Side-chain changes in a nanobody against a YlbF family regulator

The target was the YlbF family regulator from Halanaerobium, with this sequence: MSKISEKAQELGQLLINSEEYLKMEKAEESLENDEKAVEMLNNFEEKQQEFANDRSNQELRTELQSLQKEMLKNDKINNYFQTQQQFGKLMDTINHEISHILNPDQGCCSSDEGCCS

The starting nanobody, numbered sequentially rather than by an antibody scheme, was: QVQLVESGGGLVQVGGSLRLSCVVSGSIRRFLSMGWYRQAPGKRREMVADINFLGITDYAGSVKGRFTISRDNAKKTSYLQMNNVKPEDTGVYYCRLGSGVPYWGQGTQVTVSS

This is the structural model for those sequences.
Amino acid sequence: MSKISEKAQELGQLLINSEEYLKMEKAEESLENDEKAVEMLNNFEEKQQEFANDRSNQELRTELQSLQKEMLKNDKINNYFQTQQQFGKLMDTINHEISHILNPDQGCCSSDEGCCS
Amino acid sequence: QVQLVESGGGLVQVGGSLRLSCVVSGSIRRFLSMGWYRQAPGKRREMVADINFLGITDYAGSVKGRFTISRDNAKKTSYLQMNNVKPEDTGVYYCRLGSGVPYWGQGTQVTVSS
């Protein structure tokens, strides 16, 4: 096992024990145990499959948009979405720190959504 | 364990259409996001399209209105429908699964010819 590989494994252990990861896992479990939330997701998945088989169907498109809006109002679904976003930001920070060391003169990326956070 | 296999790449004429598929094998969480990134020669890998577990999509400005991402959770597959392709769309297209600790495919080449 190389020293780089050992440090990568150590980082992985820190990540799975991080507040961000644990909150995301708790939110996923809470979502899976909420019958109403799971029913909303199942209904959405069924409509997605119907739309995939009939992509010109505007009624199905409108139904999908409405279901998405309702899912975001559900506390368990919305919380899981938020924890995914927070863990994603942690991963972005790690990648940014590595990139800075490898390319110290590069600065922030040129992405439309800010790259330094 | 988890593998992502892209397919559907190839040569397409300017203004034409192409559909990319990404099939996920292995045991995966139900609620992962799926996405497509691309890399042109000499450029950084850039986001093209993303779809989360809620079906909410996000697109790069350069492809909005022309490309459509979709997913079929029963088949563990994401699709990228590329319409009205332009020379700027040439590159290697990579499938992505997950947002925090993502899995990546090996890529499929898309070449837009005039």

All structures and outcomes here were computed from predicted models of the interface, and none was measured.

The first variant combined Arg29Tyr in CDR1 with Leu54Ala in CDR2, and it ranked worse than the starting design, which remained the incumbent. Arg29 had formed salt bridges with the target's Glu25 and Glu28 and a hydrogen bond to its Tyr21, while Leu54 had rested against target Met71, Leu72, Ile77 and Phe81. The variant could not be placed reliably. Losing either the positive charge or the hydrophobic bulk could have been responsible.

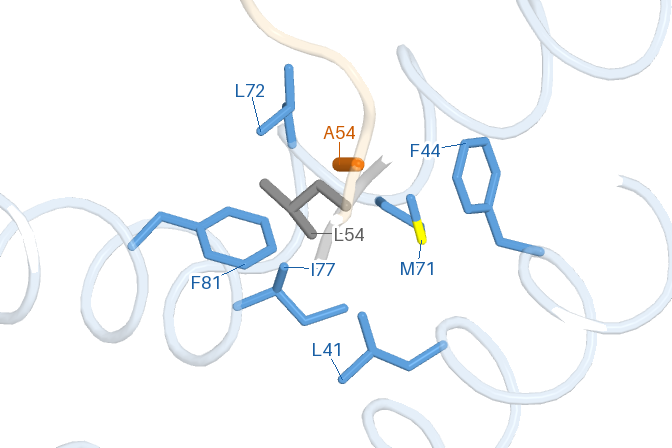
Leu54Ala, with the old side chain in gray, the new one in orange, and target residues including Met71, Leu72, Ile77 and Phe81 in blue. Throughout, dashed lines are the polar contacts of just the one model drawn; the description keeps to bonds found in a majority of the models.

Arg30His in CDR1 with Gly55Leu in CDR2 weakened predicted binding. In the incumbent, Arg30 hydrogen-bonded to target Asn42, and the backbone of Gly55 to target Gln68. No dependable binding mode emerged for the variant. Histidine is shorter than arginine and mostly neutral, and leucine tolerates fewer backbone conformations than glycine, so either bond may have suffered.

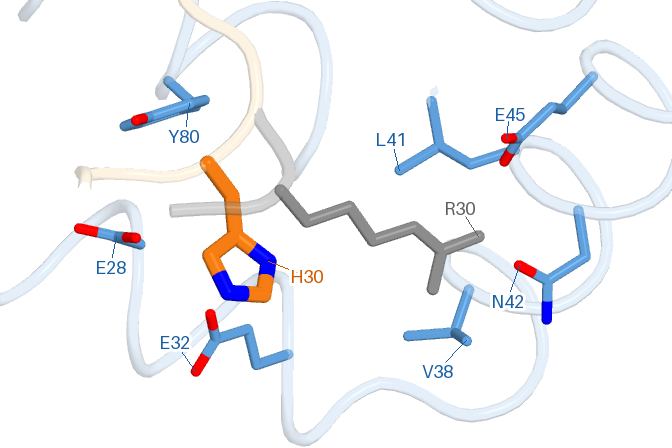
Arg30His, with target residues including Glu32, Val38, Asn42 and Glu45.

Changing both CDR1 arginines, as Arg29Gly and Arg30Ser, gave a worse ranking. This removed the side chains that had reached the target's Tyr21, Glu25, Glu28 and Asn42. The new geometry was uncertain, but taking two positive charges away from a glutamate-rich surface was a plausible cost.

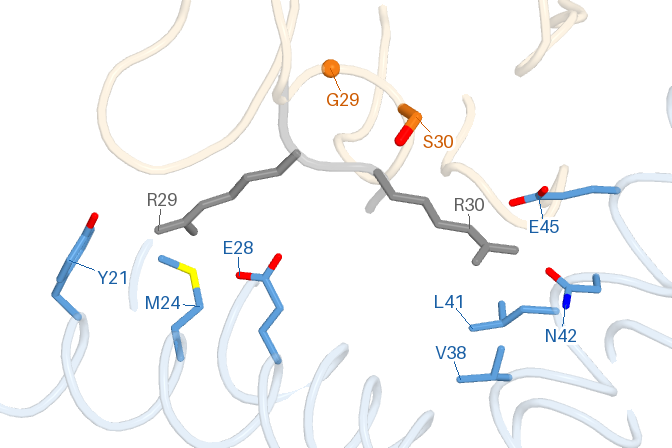
Arg29Gly and Arg30Ser laid onto the earlier design's pose, near target Tyr21, Glu28 and Asn42.

Arg29Tyr on its own ranked worse, so this change was unfavorable even with the binder's Leu54 intact. Tyrosine can pack and donate a hydrogen bond, but it cannot replace the salt bridges to target Glu25 and Glu28. Lost charge was the likely explanation, though there was no trustworthy model to confirm it.

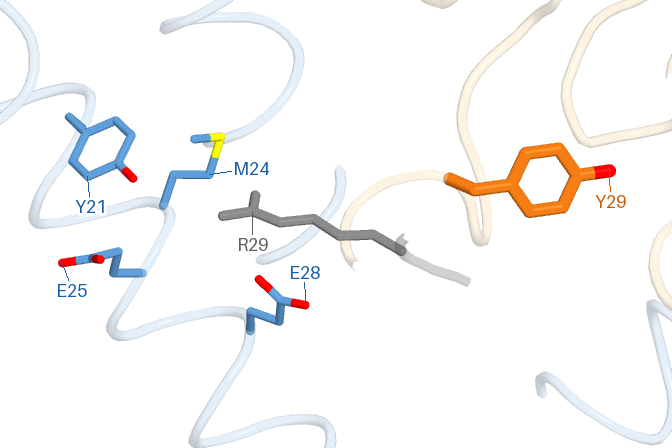
Arg29Tyr beside target Tyr21, Met24, Glu25 and Glu28.

With Leu54Phe in CDR2 and Gly100Ile in CDR3, predicted binding was weaker. Leu54 had occupied the hydrophobic patch around target Leu72 and Phe81, whereas Gly100 had only grazed target Phe87 and Met91. A rigid aromatic ring may have fitted the leucine's space poorly, but the complex was not well defined and the two effects could not be separated.

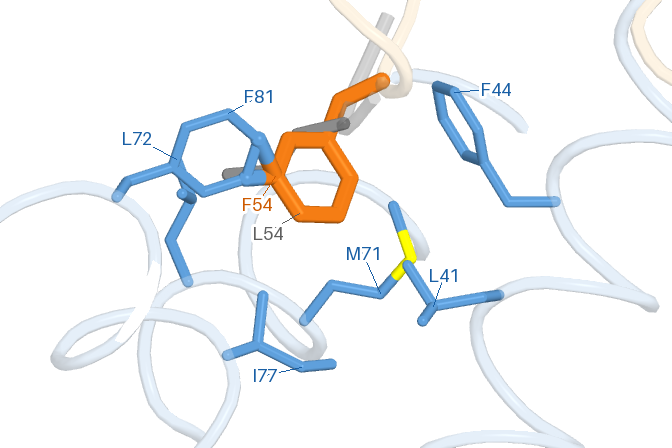
Leu54Phe among target residues including Met71, Leu72, Ile77 and Phe81.

The single change Arg30Ser ranked worse than the incumbent. Serine's hydroxyl sits close to the backbone and probably could not span the distance that arginine had covered to target Asn42. The prediction left its actual partners unresolved.

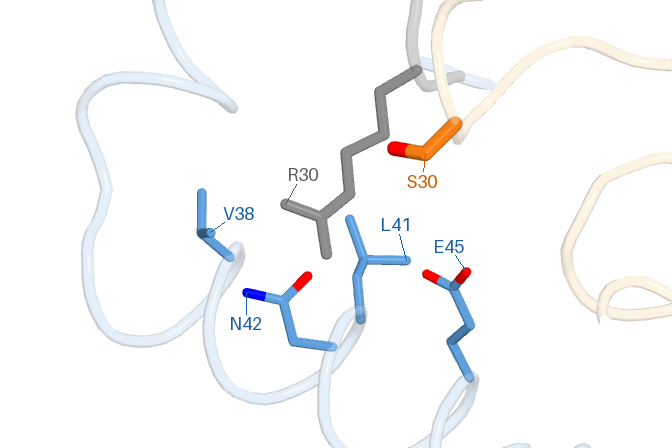
Arg30Ser near target Val38, Leu41, Asn42 and Glu45.

Ile56Asp, in CDR2, led to weaker predicted binding. The isoleucine had made only glancing contact with target Gln68, so lost contacts explained little, and the variant had no reliable placement. One possibility was that a carboxylate, which is costly to strip of water, was unwelcome near the target's hydrophobic Leu72.

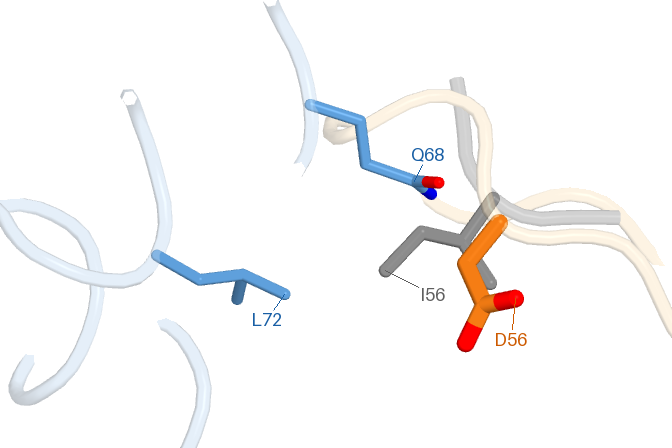
Ile56Asp with target Gln68 and Leu72.

The variant carrying Phe31Ile in CDR1 ranked worse. The phenylalanine had nestled among target Glu28, Leu31, Glu32, Leu41 and Tyr80, with a backbone hydrogen bond to Gln84. Where isoleucine would sit was unclear. Since it is also hydrophobic, the result suggested that this site depended on the reach and flat face of the ring.

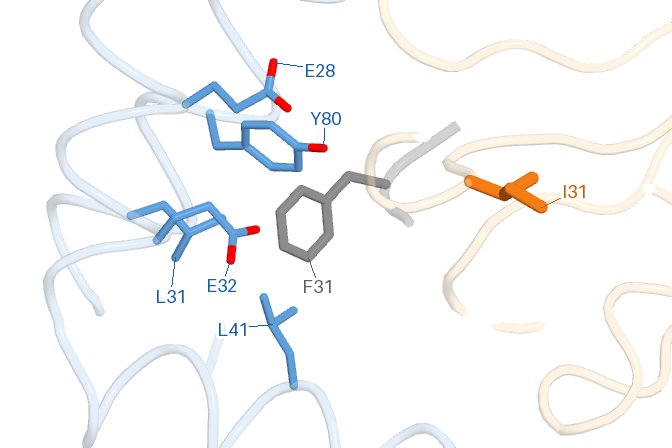
Phe31Ile among target Glu28, Leu31, Glu32, Leu41 and Tyr80.

Arg30Asn weakened predicted binding. An amide could in principle have kept the hydrogen bond to target Asn42, but no convincing arrangement was found. As with serine, hydrogen-bonding ability seemed insufficient without arginine's length or charge.

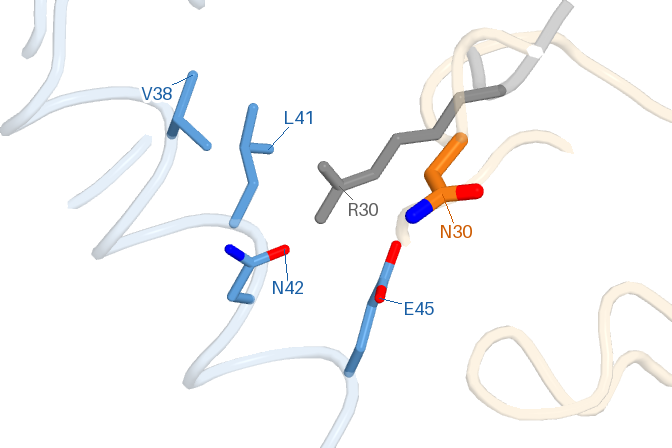
Arg30Asn beside target Val38, Leu41, Asn42 and Glu45.

Gly55Pro together with Gly100Ile ranked worse. Proline restricts the backbone and lacks an amide hydrogen, which could have disturbed CDR2 where Gly55 had bonded to target Gln68. The binder's position was uncertain, however, and a cost from the isoleucine near target Phe87 and Met91 could not be excluded.

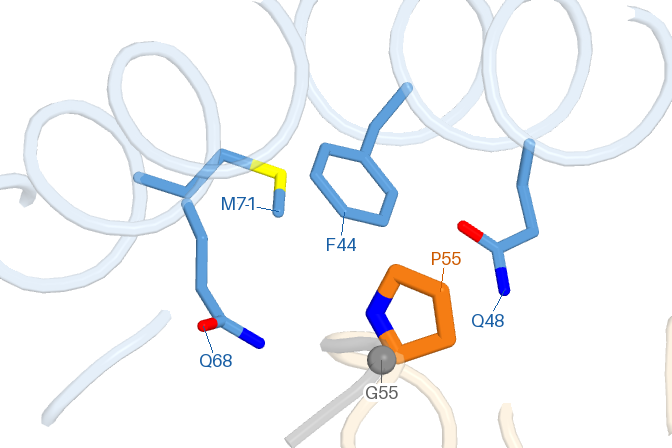
Gly55Pro with target Phe44, Gln48, Gln68 and Met71.

For Arg30Ala, predicted binding was weaker. A methyl group offers nothing to replace the hydrogen bond to target Asn42, and the model did not settle on a clear orientation. Serine, asparagine and alanine had each now fallen short alone, pointing to a preference for a long, positively charged side chain here.

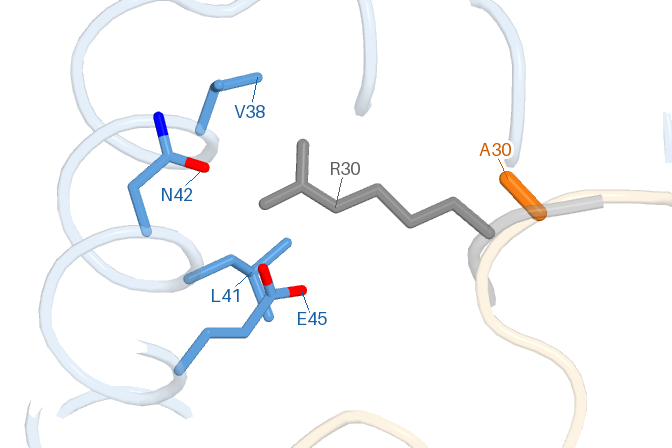
Arg30Ala laid onto the earlier design's pose, near target Val38, Leu41, Asn42 and Glu45.

Phe53Lys, in CDR2, ranked worse. The ring had lain against target Leu41, Ile77, Tyr80, Phe81 and Gln84, a largely nonpolar helical surface. Lysine's contacts could not be established, but it would presumably have given up that packing and brought in a charge with no acidic partner among those residues.

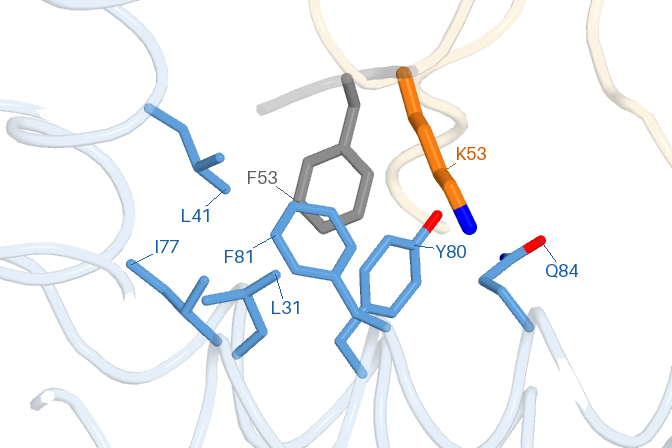
Phe53Lys among target residues including Leu41, Ile77, Tyr80 and Phe81.

Ile56Met ranked better and became the incumbent. Where isoleucine had merely brushed target Gln68, methionine lay against target Leu72 and Phe81. Its longer, unbranched side chain apparently reached the hydrophobic patch already used by the binder's Leu54, a reading that also fitted the poorer result with short, charged aspartate.

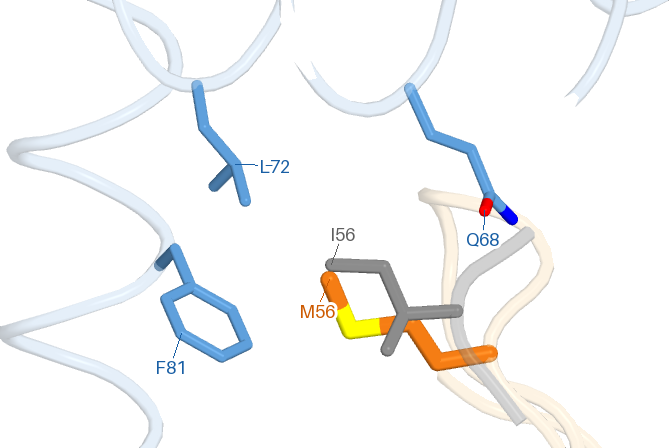
Ile56Met with target Gln68, Leu72 and Phe81.

Adding Ser99Glu and Gly100Tyr in CDR3 made predicted binding far stronger, and both were carried forward with Met56. Tyr100 packed against target Phe87 and Met91, which glycine had hardly reached, while position 99 had no persistent target contact before or after. An aromatic ring covering those nonpolar side chains was the likelier source of the gain, although neither change was tested alone.

Contacts also shifted elsewhere. The binder's Phe53 picked up target Leu31, Gly55 gained a backbone hydrogen bond to target Gln48, and framework Thr68 met target Ala52. In exchange, Phe31 lost its backbone bond to target Gln84, and Met56 its contact with target Leu72.

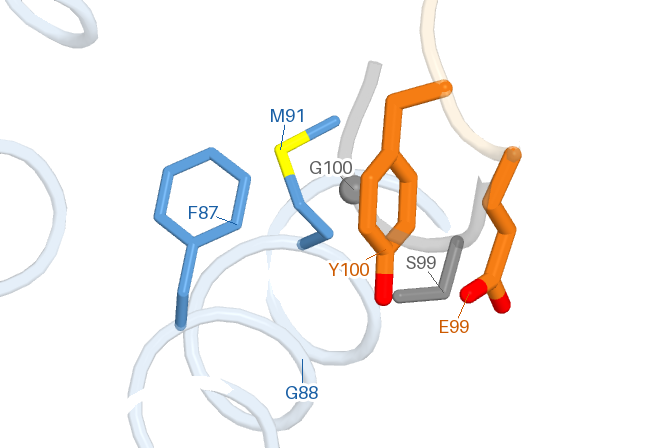
Gly100Tyr and Ser99Glu, with target Phe87, Gly88 and Met91.

Leu54Phe with Thr57Ser, both in CDR2, ranked far worse than this new incumbent. Leu54 had packed against target Met71, Leu72 and Phe81 and made a backbone hydrogen bond to Gln68, whereas Thr57 had only skimmed target Gln48. The variant yielded no credible complex. Phenylalanine at 54 had now appeared in two losing pairs, which suggested crowding without proving it.

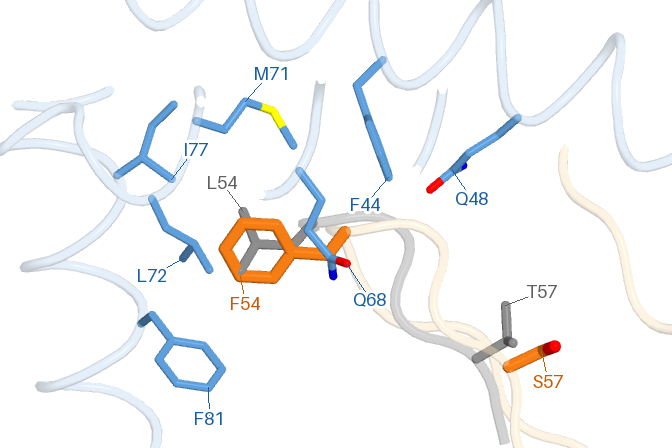
Leu54Phe and Thr57Ser, with target residues including Gln48, Gln68, Met71, Leu72 and Phe81.

Phe53Met left predicted binding far weaker. Methionine kept contact with target Leu41 and Tyr80 but gave up Leu31, Ile77, Phe81 and Gln84. Taken with the lysine result, this implied that a slender, flexible chain, even a nonpolar one, could not fill the space spanned by the ring.

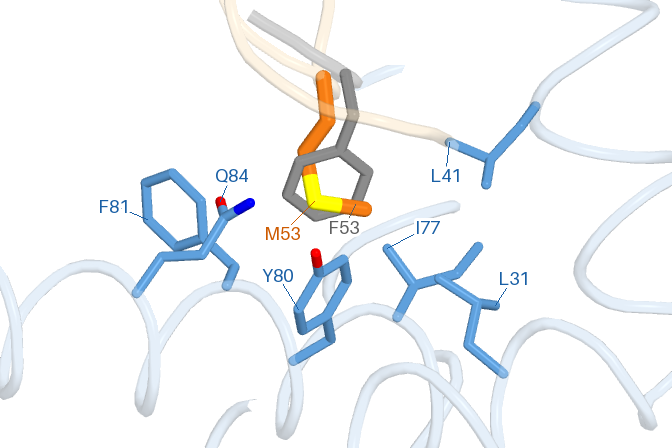
Phe53Met among target Leu31, Leu41, Ile77, Tyr80, Phe81 and Gln84.

Ser33Leu in CDR1 and Leu54Ile in CDR2 ranked better together, and both entered the incumbent. Neither residue at 33 engaged the target consistently. Ile54 retained the backbone bond to target Gln68 and the packing against Leu72 and Phe81, but lost Met71. In the framework, Tyr79 gained contact with target Gln49, and Arg71 lost a salt bridge to target Glu45. These mixed shifts did not clearly explain the improvement, and neither change could be credited alone.

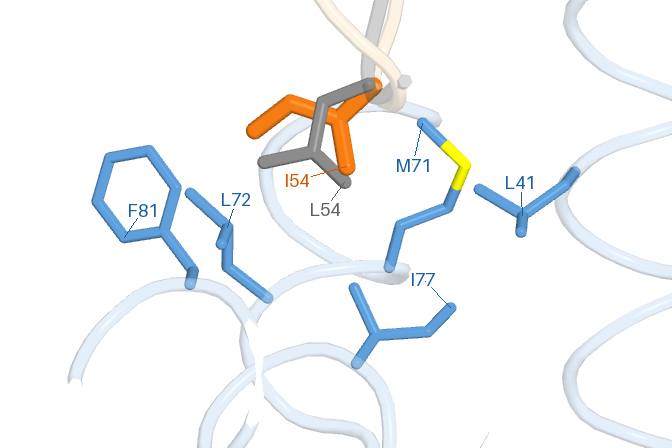
Leu54Ile among target Leu41, Met71, Leu72, Ile77 and Phe81.

Ile28Val in CDR1 with Pro102Ser in CDR3 left the ranking essentially unchanged, so the incumbent stayed. Neither position held a lasting contact with the target in either design, consistent with the neutral result.

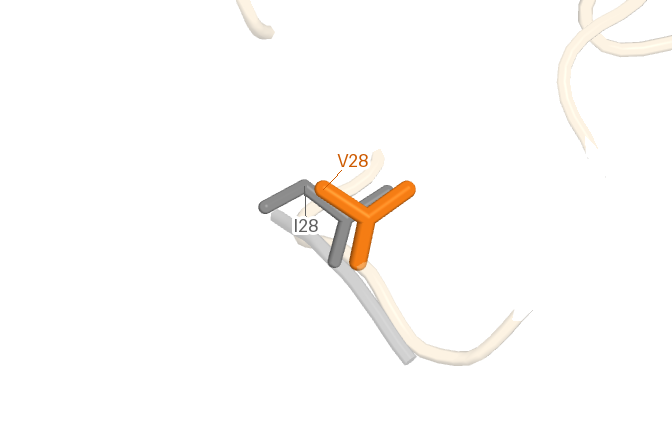
Ile28Val, with no target residue close enough to be drawn.

The best design overall carried Ser33Leu, Leu54Ile, Ile56Met, Ser99Glu and Gly100Tyr. It ranked far better than the start, and its interface was predicted with confidence.

Its sequence was: QVQLVESGGGLVQVGGSLRLSCVVSGSIRRFLLMGWYRQAPGKRREMVADINFIGMTDYAGSVKGRFTISRDNAKKTSYLQMNNVKPEDTGVYYCRLGEYVPYWGQGTQVTVSS

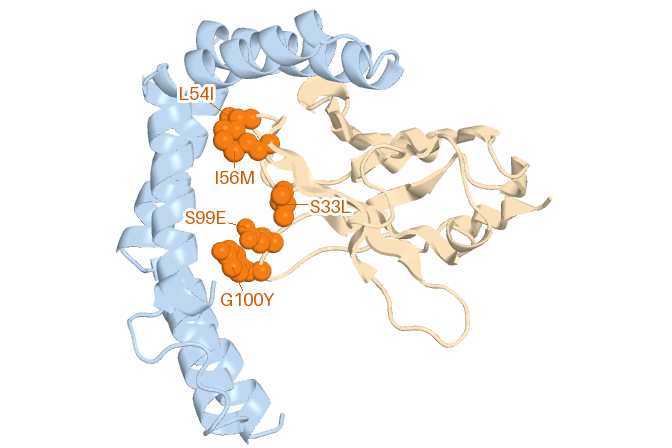
The whole final complex, with the target in pale blue, the binder in pale orange and the side chains that differ from the start as orange spheres.

Against this target, the predictions favored a hydrophobic center of well-matched shapes. The binder's Phe31 and Phe53 shared the surface formed by target Leu31, Leu41 and Tyr80, and every nonaromatic replacement tried ranked worse. Beside them, the patch around target Leu72 and Phe81 suited leucine or isoleucine at binder position 54 and methionine at 56. Tyrosine at 100 extended coverage to target Phe87 and Met91, as part of the pair that gave the largest gain.

Around that center, the predictions favored arginine at binder positions 29 and 30, which in the final model formed salt bridges with target Glu28 and Glu32, respectively. Glycine was retained at 55, with its backbone bonded to target Gln48. The framework also took part, with hydrogen bonds from Thr68 to target Arg55, from the Arg71 backbone to target Gln49, and from Asn73 to target Glu45, although the binder's Asp72 left a like charge near that glutamate.

The models argued against replacing either CDR1 arginine with a neutral residue, giving up the rings at 31 and 53, or putting aspartate at 56. Alanine or phenylalanine at 54, leucine or proline at 55, and isoleucine at 100 also looked best avoided, with less certainty because each was tried only alongside another change.